User: How does a small helical binder grip a run of strands where greasy side chains lie among charged ones? The target is a DUF4279 domain-containing protein from Actinomycetes.

Target sequence: MRTAATFRLHGPPAEVTRRLGVRPSTATDSLWCLTSPPSDSELAVHLTRLLDVLEPHRAALWELAEAGHPADWFCLVASHATEHAVELDRRLLGRLLTLPGELLLDVCGDERD

Starting 73-residue minibinder: PDEFERILAKYGDYFTQEWMQELIQAIRDARERLRSGSPGSGAARRRVERRLARLMRRLRWLAAATDRRFLAA

Predicted starting complex, target first:
Amino acid sequence: MRTAATFRLHGPPAEVTRRLGVRPSTATDSLWCLTSPPSDSELAVHLTRLLDVLEPHRAALWELAEAGHPADWFCLVASHATEHAVELDRRLLGRLLTLPGELLLDVCGDERD
Amino acid sequence: PDEFERILAKYGDYFTQEWMQELIQAIRDARERLRSGSPGSGAARRRVERRLARLMRRLRWLAAATDRRFLAA
């Protein structure tokens, strides 16, 4: 299983960096992203890593969201198996709920062939 | 422009992540194999066509998710 997660925030990345105090891992003209790169870890590991970085900046994240800068938690879940499970426990879900952004899962077969 | 090119023109700037780029490259590779006639047998060609269809479905989902989140204001 191959998993990854990225927190994506719509807005000019220099402005987001200044207001948030966190540099992005990648950015375009209109998108600021902080990514936990693909690995064979469980999805929760990626989300925990991003939460550890972003939680100290909760107030700034909500100010950006309320100012009209939408966000999401875009996750990759890729597997060779026809069926597989993704586990997100209550504590992790509770941490996610304290920050803006919808949780989106891209669940697919492994595209590396 | 075909569907693949239209999606990239409208949403490509949002496809910043490594796995999104891998998907785009896999689509490019499959399109080139079909255009060049690289799979010689009918069964091999149909396999590439099915893979391209699967890859395009995933790209459409990425585009729709991007549109809902960042463009559908």

Advisor: It has to cover nonpolar patches while giving nearby polar groups suitable partners. All structures and binding effects here are computed, not measured, and may be mistaken. Each mutant alters the binder and is compared with the reference, the best design so far.

User: Does Ala65 to Tyr make the binder stickier?

Advisor: Yes, it is predicted to be stickier, and becomes the reference. In helix 3, alanine only grazes target Phe74 and Leu104. Tyrosine rests against both and hydrogen-bonds to target Asp72, so a ring with a polar tip seems to suit this mixed patch. Binder Asp13 and Tyr14 also gain contacts.

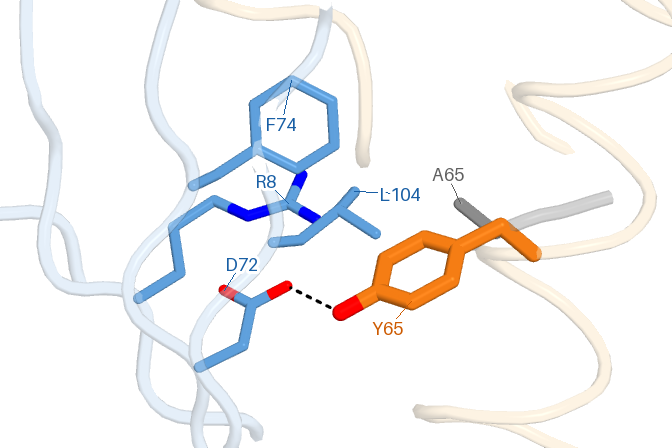
Ala65 to Tyr near target Asp72, Phe74 and Leu104, with the old side chain gray, the new one orange and target residues blue. Throughout, dashed lines are the polar contacts of just the one model drawn; only those that persist from model to model count as bonds in the text.

User: True or false: Thr16 to Pro strengthens binding.

Advisor: False; predicted binding gets much weaker. This loop threonine lies against target Thr28, and with proline no reliable bound arrangement emerges. Proline restricts the backbone, which this version of the binder may tolerate poorly.

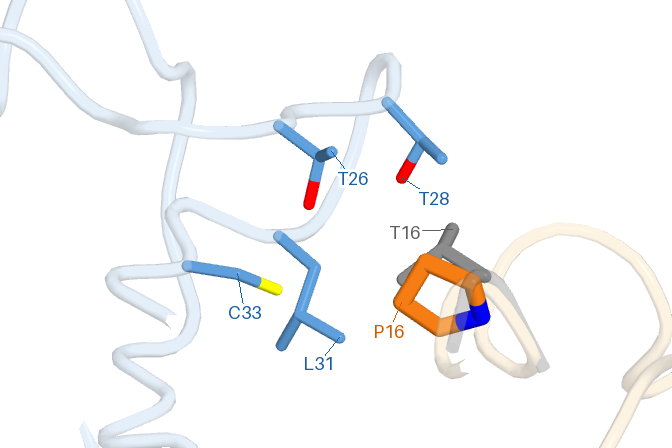
Thr16 to Pro, overlaid on the reference pose, near target Thr28 and Cys33.

User: Tighter or looser after Gln17 to Ile?

Advisor: Looser, the predictions say. The loop glutamine touches target Thr6 and hydrogen-bonds to Thr35. Isoleucine reaches target Thr6, Arg8 and Phe74 but cannot make that bond, and binder Glu18 loses its salt bridge to target Arg2. The new contacts apparently fail to repay those losses.

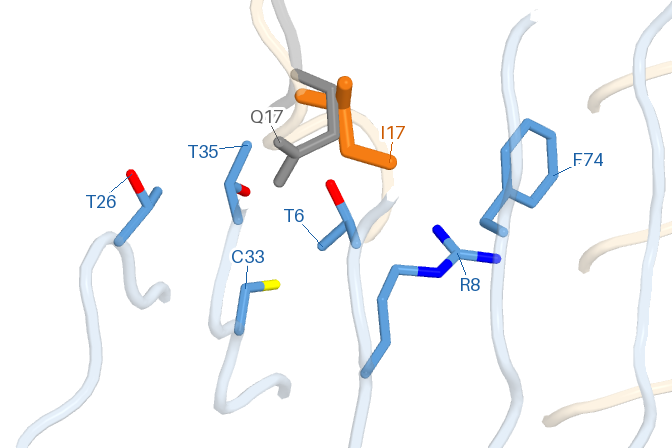
Gln17 to Ile near target Thr6, Arg8, Thr35 and Phe74.

User: What happens to predicted affinity with Asp13 to Asn plus Arg69 to Asp?

Advisor: It falls sharply, leaving the placement uncertain. Asp13, in helix 1, meets target Thr28 through packing and a backbone hydrogen bond. Arg69, in helix 3, leans on target Glu102, which could repel an aspartate, but the two mutations cannot be judged separately.

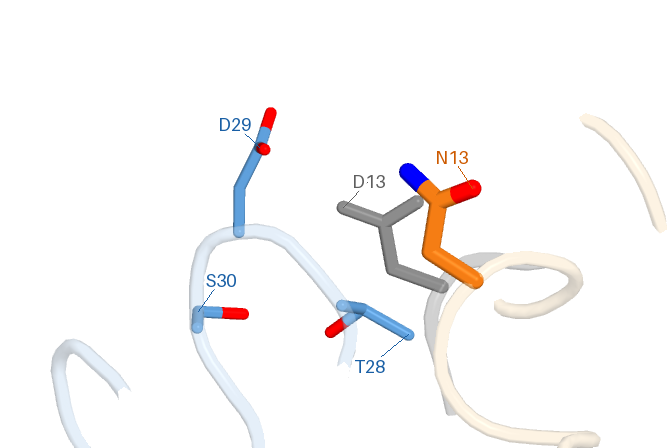
Asp13 to Asn near target Thr28, Asp29 and Ser30.

User: Would swapping the reference for the Arg54 to Lys mutant improve our hit?

Advisor: No, it is a large predicted setback, with no dependable docking. This helix 3 arginine only brushes target Glu111, and lysine keeps the charge, so the contacts hardly explain the loss.

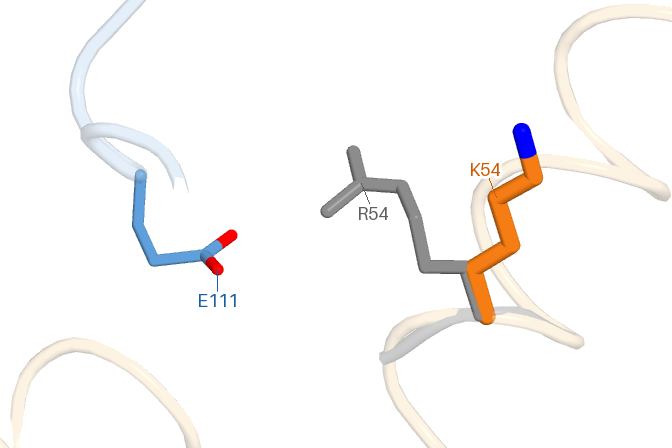
Arg54 to Lys, overlaid on the reference pose, near target Glu111.

User: Is the binder stickier with Glu22 to Met and Arg51 to Met?

Advisor: No, far less sticky in the models, which cannot place it convincingly. Glu22, in helix 2, forms a salt bridge with target Arg2, while Arg51, in helix 3, hydrogen-bonds to the backbone of target Glu111. Methionine can replace neither interaction, though which loss matters more is unknown.

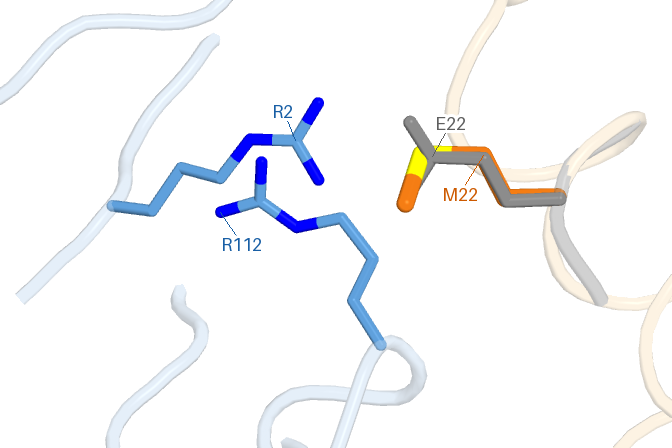
Glu22 to Met, overlaid on the reference pose, near target Arg2 and Arg112.

User: True or false: Tyr14 to Trp improves binding.

Advisor: False; computed binding weakens greatly, and the pose becomes doubtful. This helix 1 tyrosine nestles against target His10, Ser30 and Leu31, hydrogen-bonding to His10 and, through backbone, to Arg8. Tryptophan is bulkier and lacks the hydroxyl, so it probably fits badly.

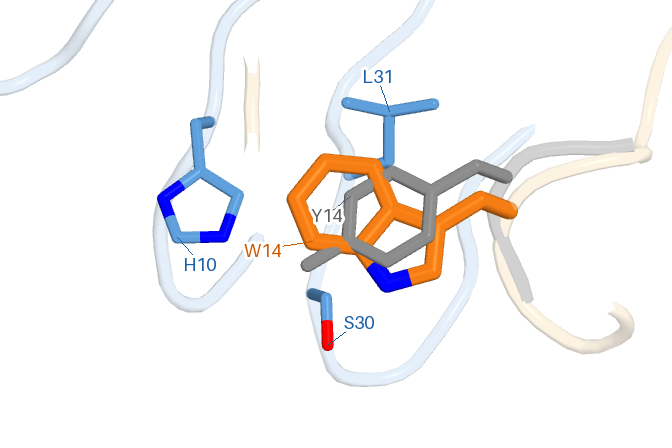
Tyr14 to Trp, overlaid on the reference pose, near target His10, Ser30 and Leu31.

User: Does Asp13 to Arg give tighter or looser binding?

Advisor: Much looser, by prediction, with no trustworthy complex. Aspartate sits against target Thr28, and a long, positive side chain may disturb that close approach.

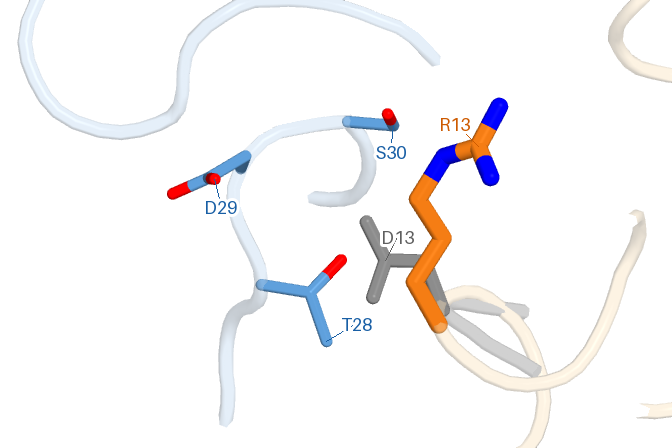
Asp13 to Arg, overlaid on the reference pose, near target Thr28, Asp29 and Ser30.

User: How does predicted affinity respond to Leu71 to Phe?

Advisor: It falls. Neither side chain at this helix 3 position keeps steady contact with the target. Binder Tyr14 loses touch with target Ser30, so the effect may be indirect.

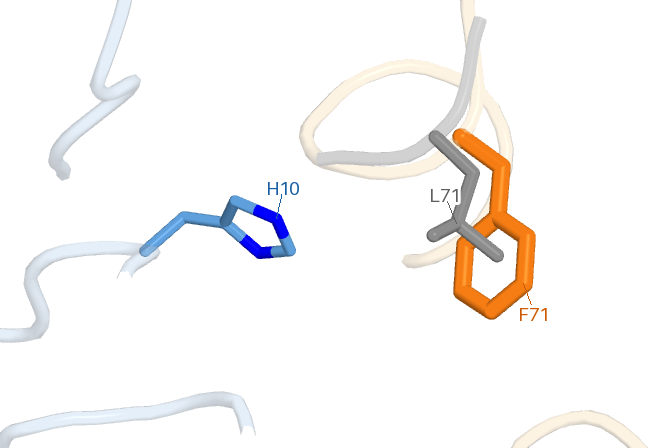
Leu71 to Phe near target His10.

User: Would the Arg54 to Met mutant be a better hit than the reference?

Advisor: No, the models show a major setback and no settled binding mode. Methionine removes the charge beside target Glu111, but lysine keeps it and also fares badly. Something particular to arginine, perhaps its reach or its broad hydrogen-bonding tip, seems to matter.

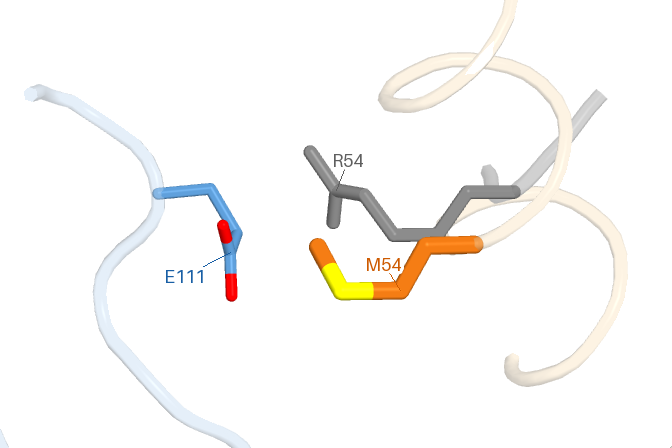
Arg54 to Met near target Glu111.

User: Do Tyr14 to Phe and Arg58 to Ser together make it stickier?

Advisor: No, it is predicted to be far less sticky, with no credible pose. Phenylalanine lacks the hydroxyl for bonding to target His10. Serine, in helix 3, gives up arginine's salt bridge to target Asp106 and probably cannot reach Cys108. Either change could be responsible.

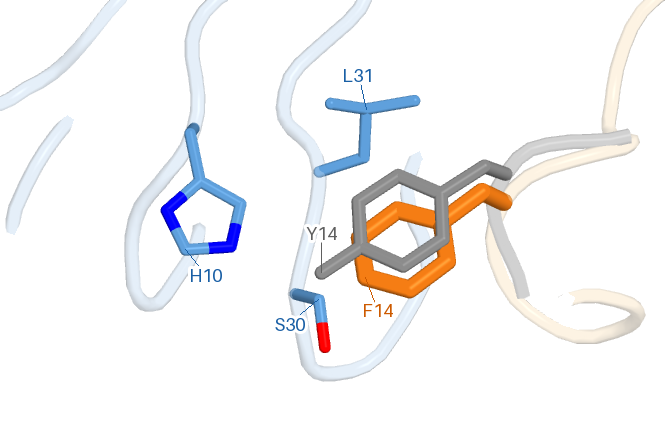
Tyr14 to Phe, overlaid on the reference pose, near target His10, Ser30 and Leu31.

User: True or false: Trp19 to His strengthens binding.

Advisor: True, predicted binding improves, and this mutant becomes the reference. The helix 2 tryptophan spreads over target Ala4, Thr6, Thr35, Pro38, Phe74 and Leu76, whereas histidine keeps only Phe74 and Leu76. Binder Thr16 gains contact with target Cys33, while binder Gln17 loses its bond to Thr35. The smaller ring may seat more easily, but the contacts alone do not explain the gain.

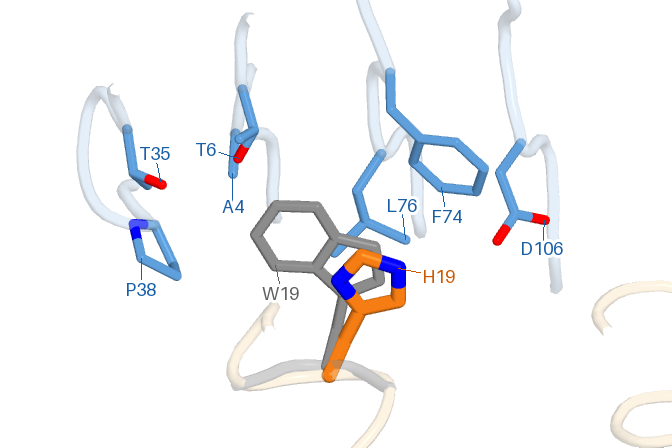
Trp19 to His near target Thr6, Thr35, Pro38, Phe74 and Leu76.

User: Tighter or looser after Thr16 to Pro combined with Gln25 to Glu?

Advisor: Tighter in the predictions, so both mutations enter the reference. Proline gives up threonine's contacts with target Thr28 and Cys33, and position 25, in helix 2, has no lasting target contact either way. Binder Leu62 gains target Asp106, while binder Trp61 and Tyr65 leave Phe74. Proline fared badly earlier, so its effect appears to depend on context, perhaps binder His19 or Glu25. Neither new mutation can take the credit alone.

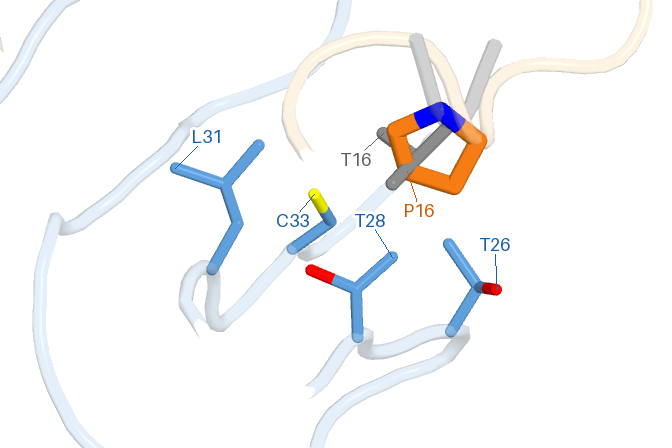
Thr16 to Pro near target Thr26, Thr28, Leu31 and Cys33.

User: Describe the change in predicted affinity from Asp13 to Lys.

Advisor: It falls. Lysine keeps the contacts with target Thr28 and removes a like-charge pairing with target Asp29, which might seem helpful. However, binder Arg54 loses the salt bridge it now makes to target Glu111, and binder Tyr14 leaves Ser30. Those losses may outweigh new contacts from binder Arg51 and Arg58.

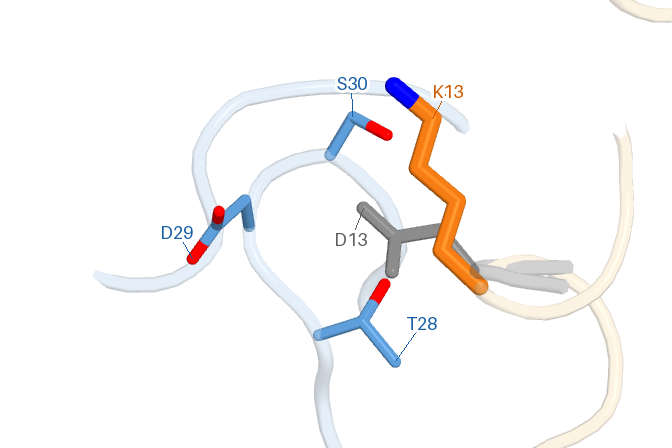
Asp13 to Lys near target Thr28, Asp29 and Ser30.

User: Would adopting Trp61 to Arg improve our hit?

Advisor: No, it is predicted to be a lateral change, so the reference stays. This helix 3 tryptophan no longer holds onto the target, and neither does arginine, which probably explains the tolerance. Binder Asp13 gains a hydrogen bond to target Ser30 without evident benefit.

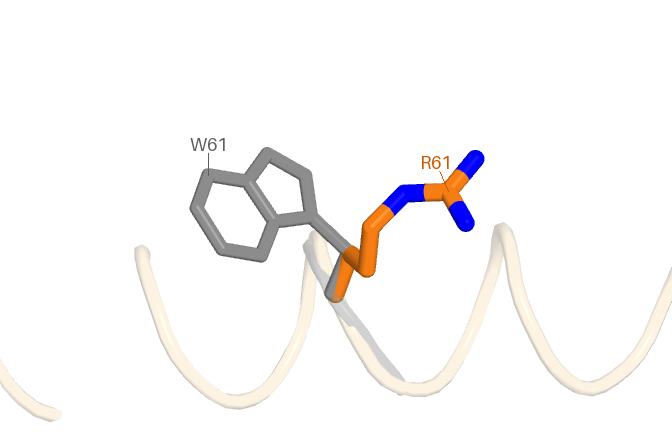
Trp61 to Arg, with no target residue close enough to draw.

User: Does Tyr65 to Met make the binder stickier?

Advisor: No, less sticky as modelled. Methionine touches target Phe74 and Leu104 but loses tyrosine's hydrogen bond to Asp72. Binder Arg69 forms a salt bridge with that aspartate instead, apparently without compensating. Nonpolar packing alone seems insufficient here.

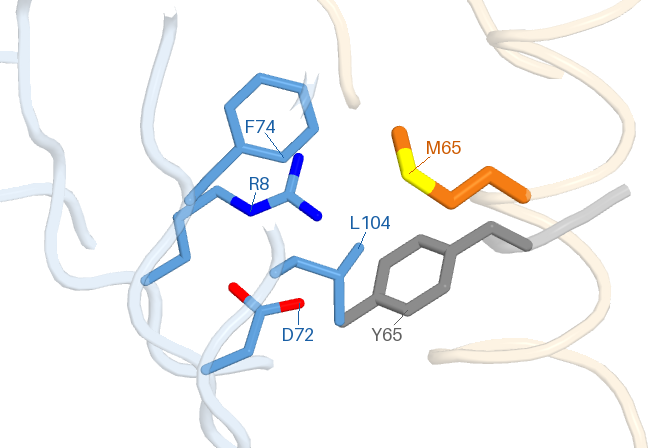
Tyr65 to Met near target Asp72, Phe74 and Leu104.

User: True or false: Asp13 to Lys together with Trp61 to Arg strengthens binding.

Advisor: False; predicted binding gets weaker. Lys13 still meets target Thr28, Arg61 finds no steady partner, and binder Phe70 loses contact with target Leu31. The single mutants point to lysine as the likelier cause.

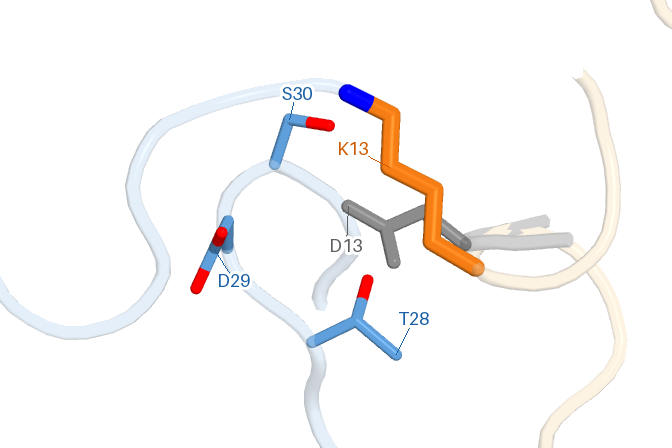
Asp13 to Lys beside target Thr28, Asp29 and Ser30.

User: Tighter or looser after Glu18 to Asp?

Advisor: Neither, really, in the predictions. This helix 2 glutamate now only skims target Pro38, so the shorter aspartate has little to lose by drifting clear. Binder Asp13 adds a hydrogen bond to target Ser30, but the reference stays.

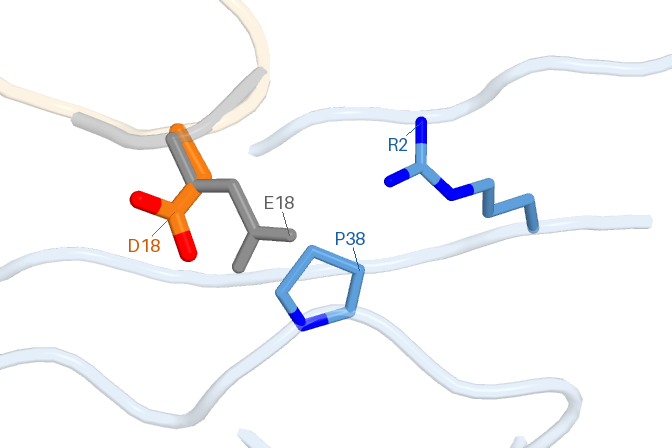
Glu18 to Asp near target Arg2 and Pro38.

User: Which design comes out best, and what does this target want?

Advisor: The best carries Ala65 to Tyr, Trp19 to His, Thr16 to Pro and Gln25 to Glu. It is predicted to bind far better than the start, with a confidently modelled interface.

Its sequence: PDEFERILAKYGDYFPQEHMQELIEAIRDARERLRSGSPGSGAARRRVERRLARLMRRLRWLAAYTDRRFLAA

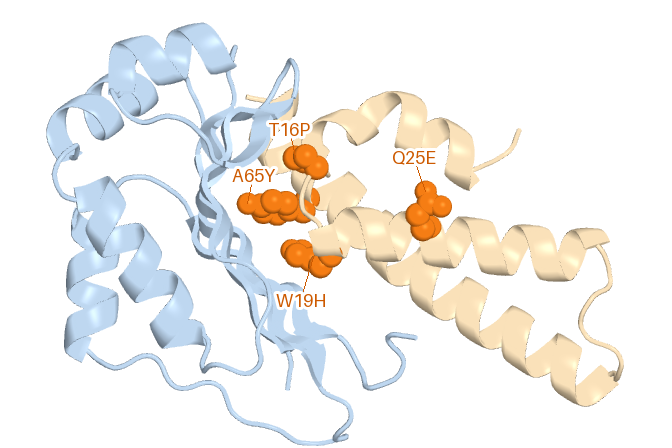
The whole final complex, with the target pale blue, the binder pale orange and side chains that differ from the start as orange spheres.

The predictions favor covering the target's nonpolar strand residues with well-fitted side chains: binder His19 on Phe74 and Leu76, Leu62 on Phe74, and Tyr65 on Leu104, its hydroxyl bonding to Asp72. Binder Tyr14 and Phe70 supply rings against target His10 and Leu31, and binder Asp13 is preferred beside target Thr28 despite nearby Asp29.

They also favor keeping the salt bridges from binder Glu22 to target Arg2, Arg54 to Glu111 and Arg58 to Asp106, though only Arg54 is tested alone. Binder positions 18 and 61 tolerate the changes tried, while Pro16 is favored only alongside His19 and Glu25. The models argue against larger rings at binder positions 14 and 19, phenylalanine at 71, positive charge at 13, replacing Arg54, and trading hydrogen bonds for purely greasy contact at 17 or 65.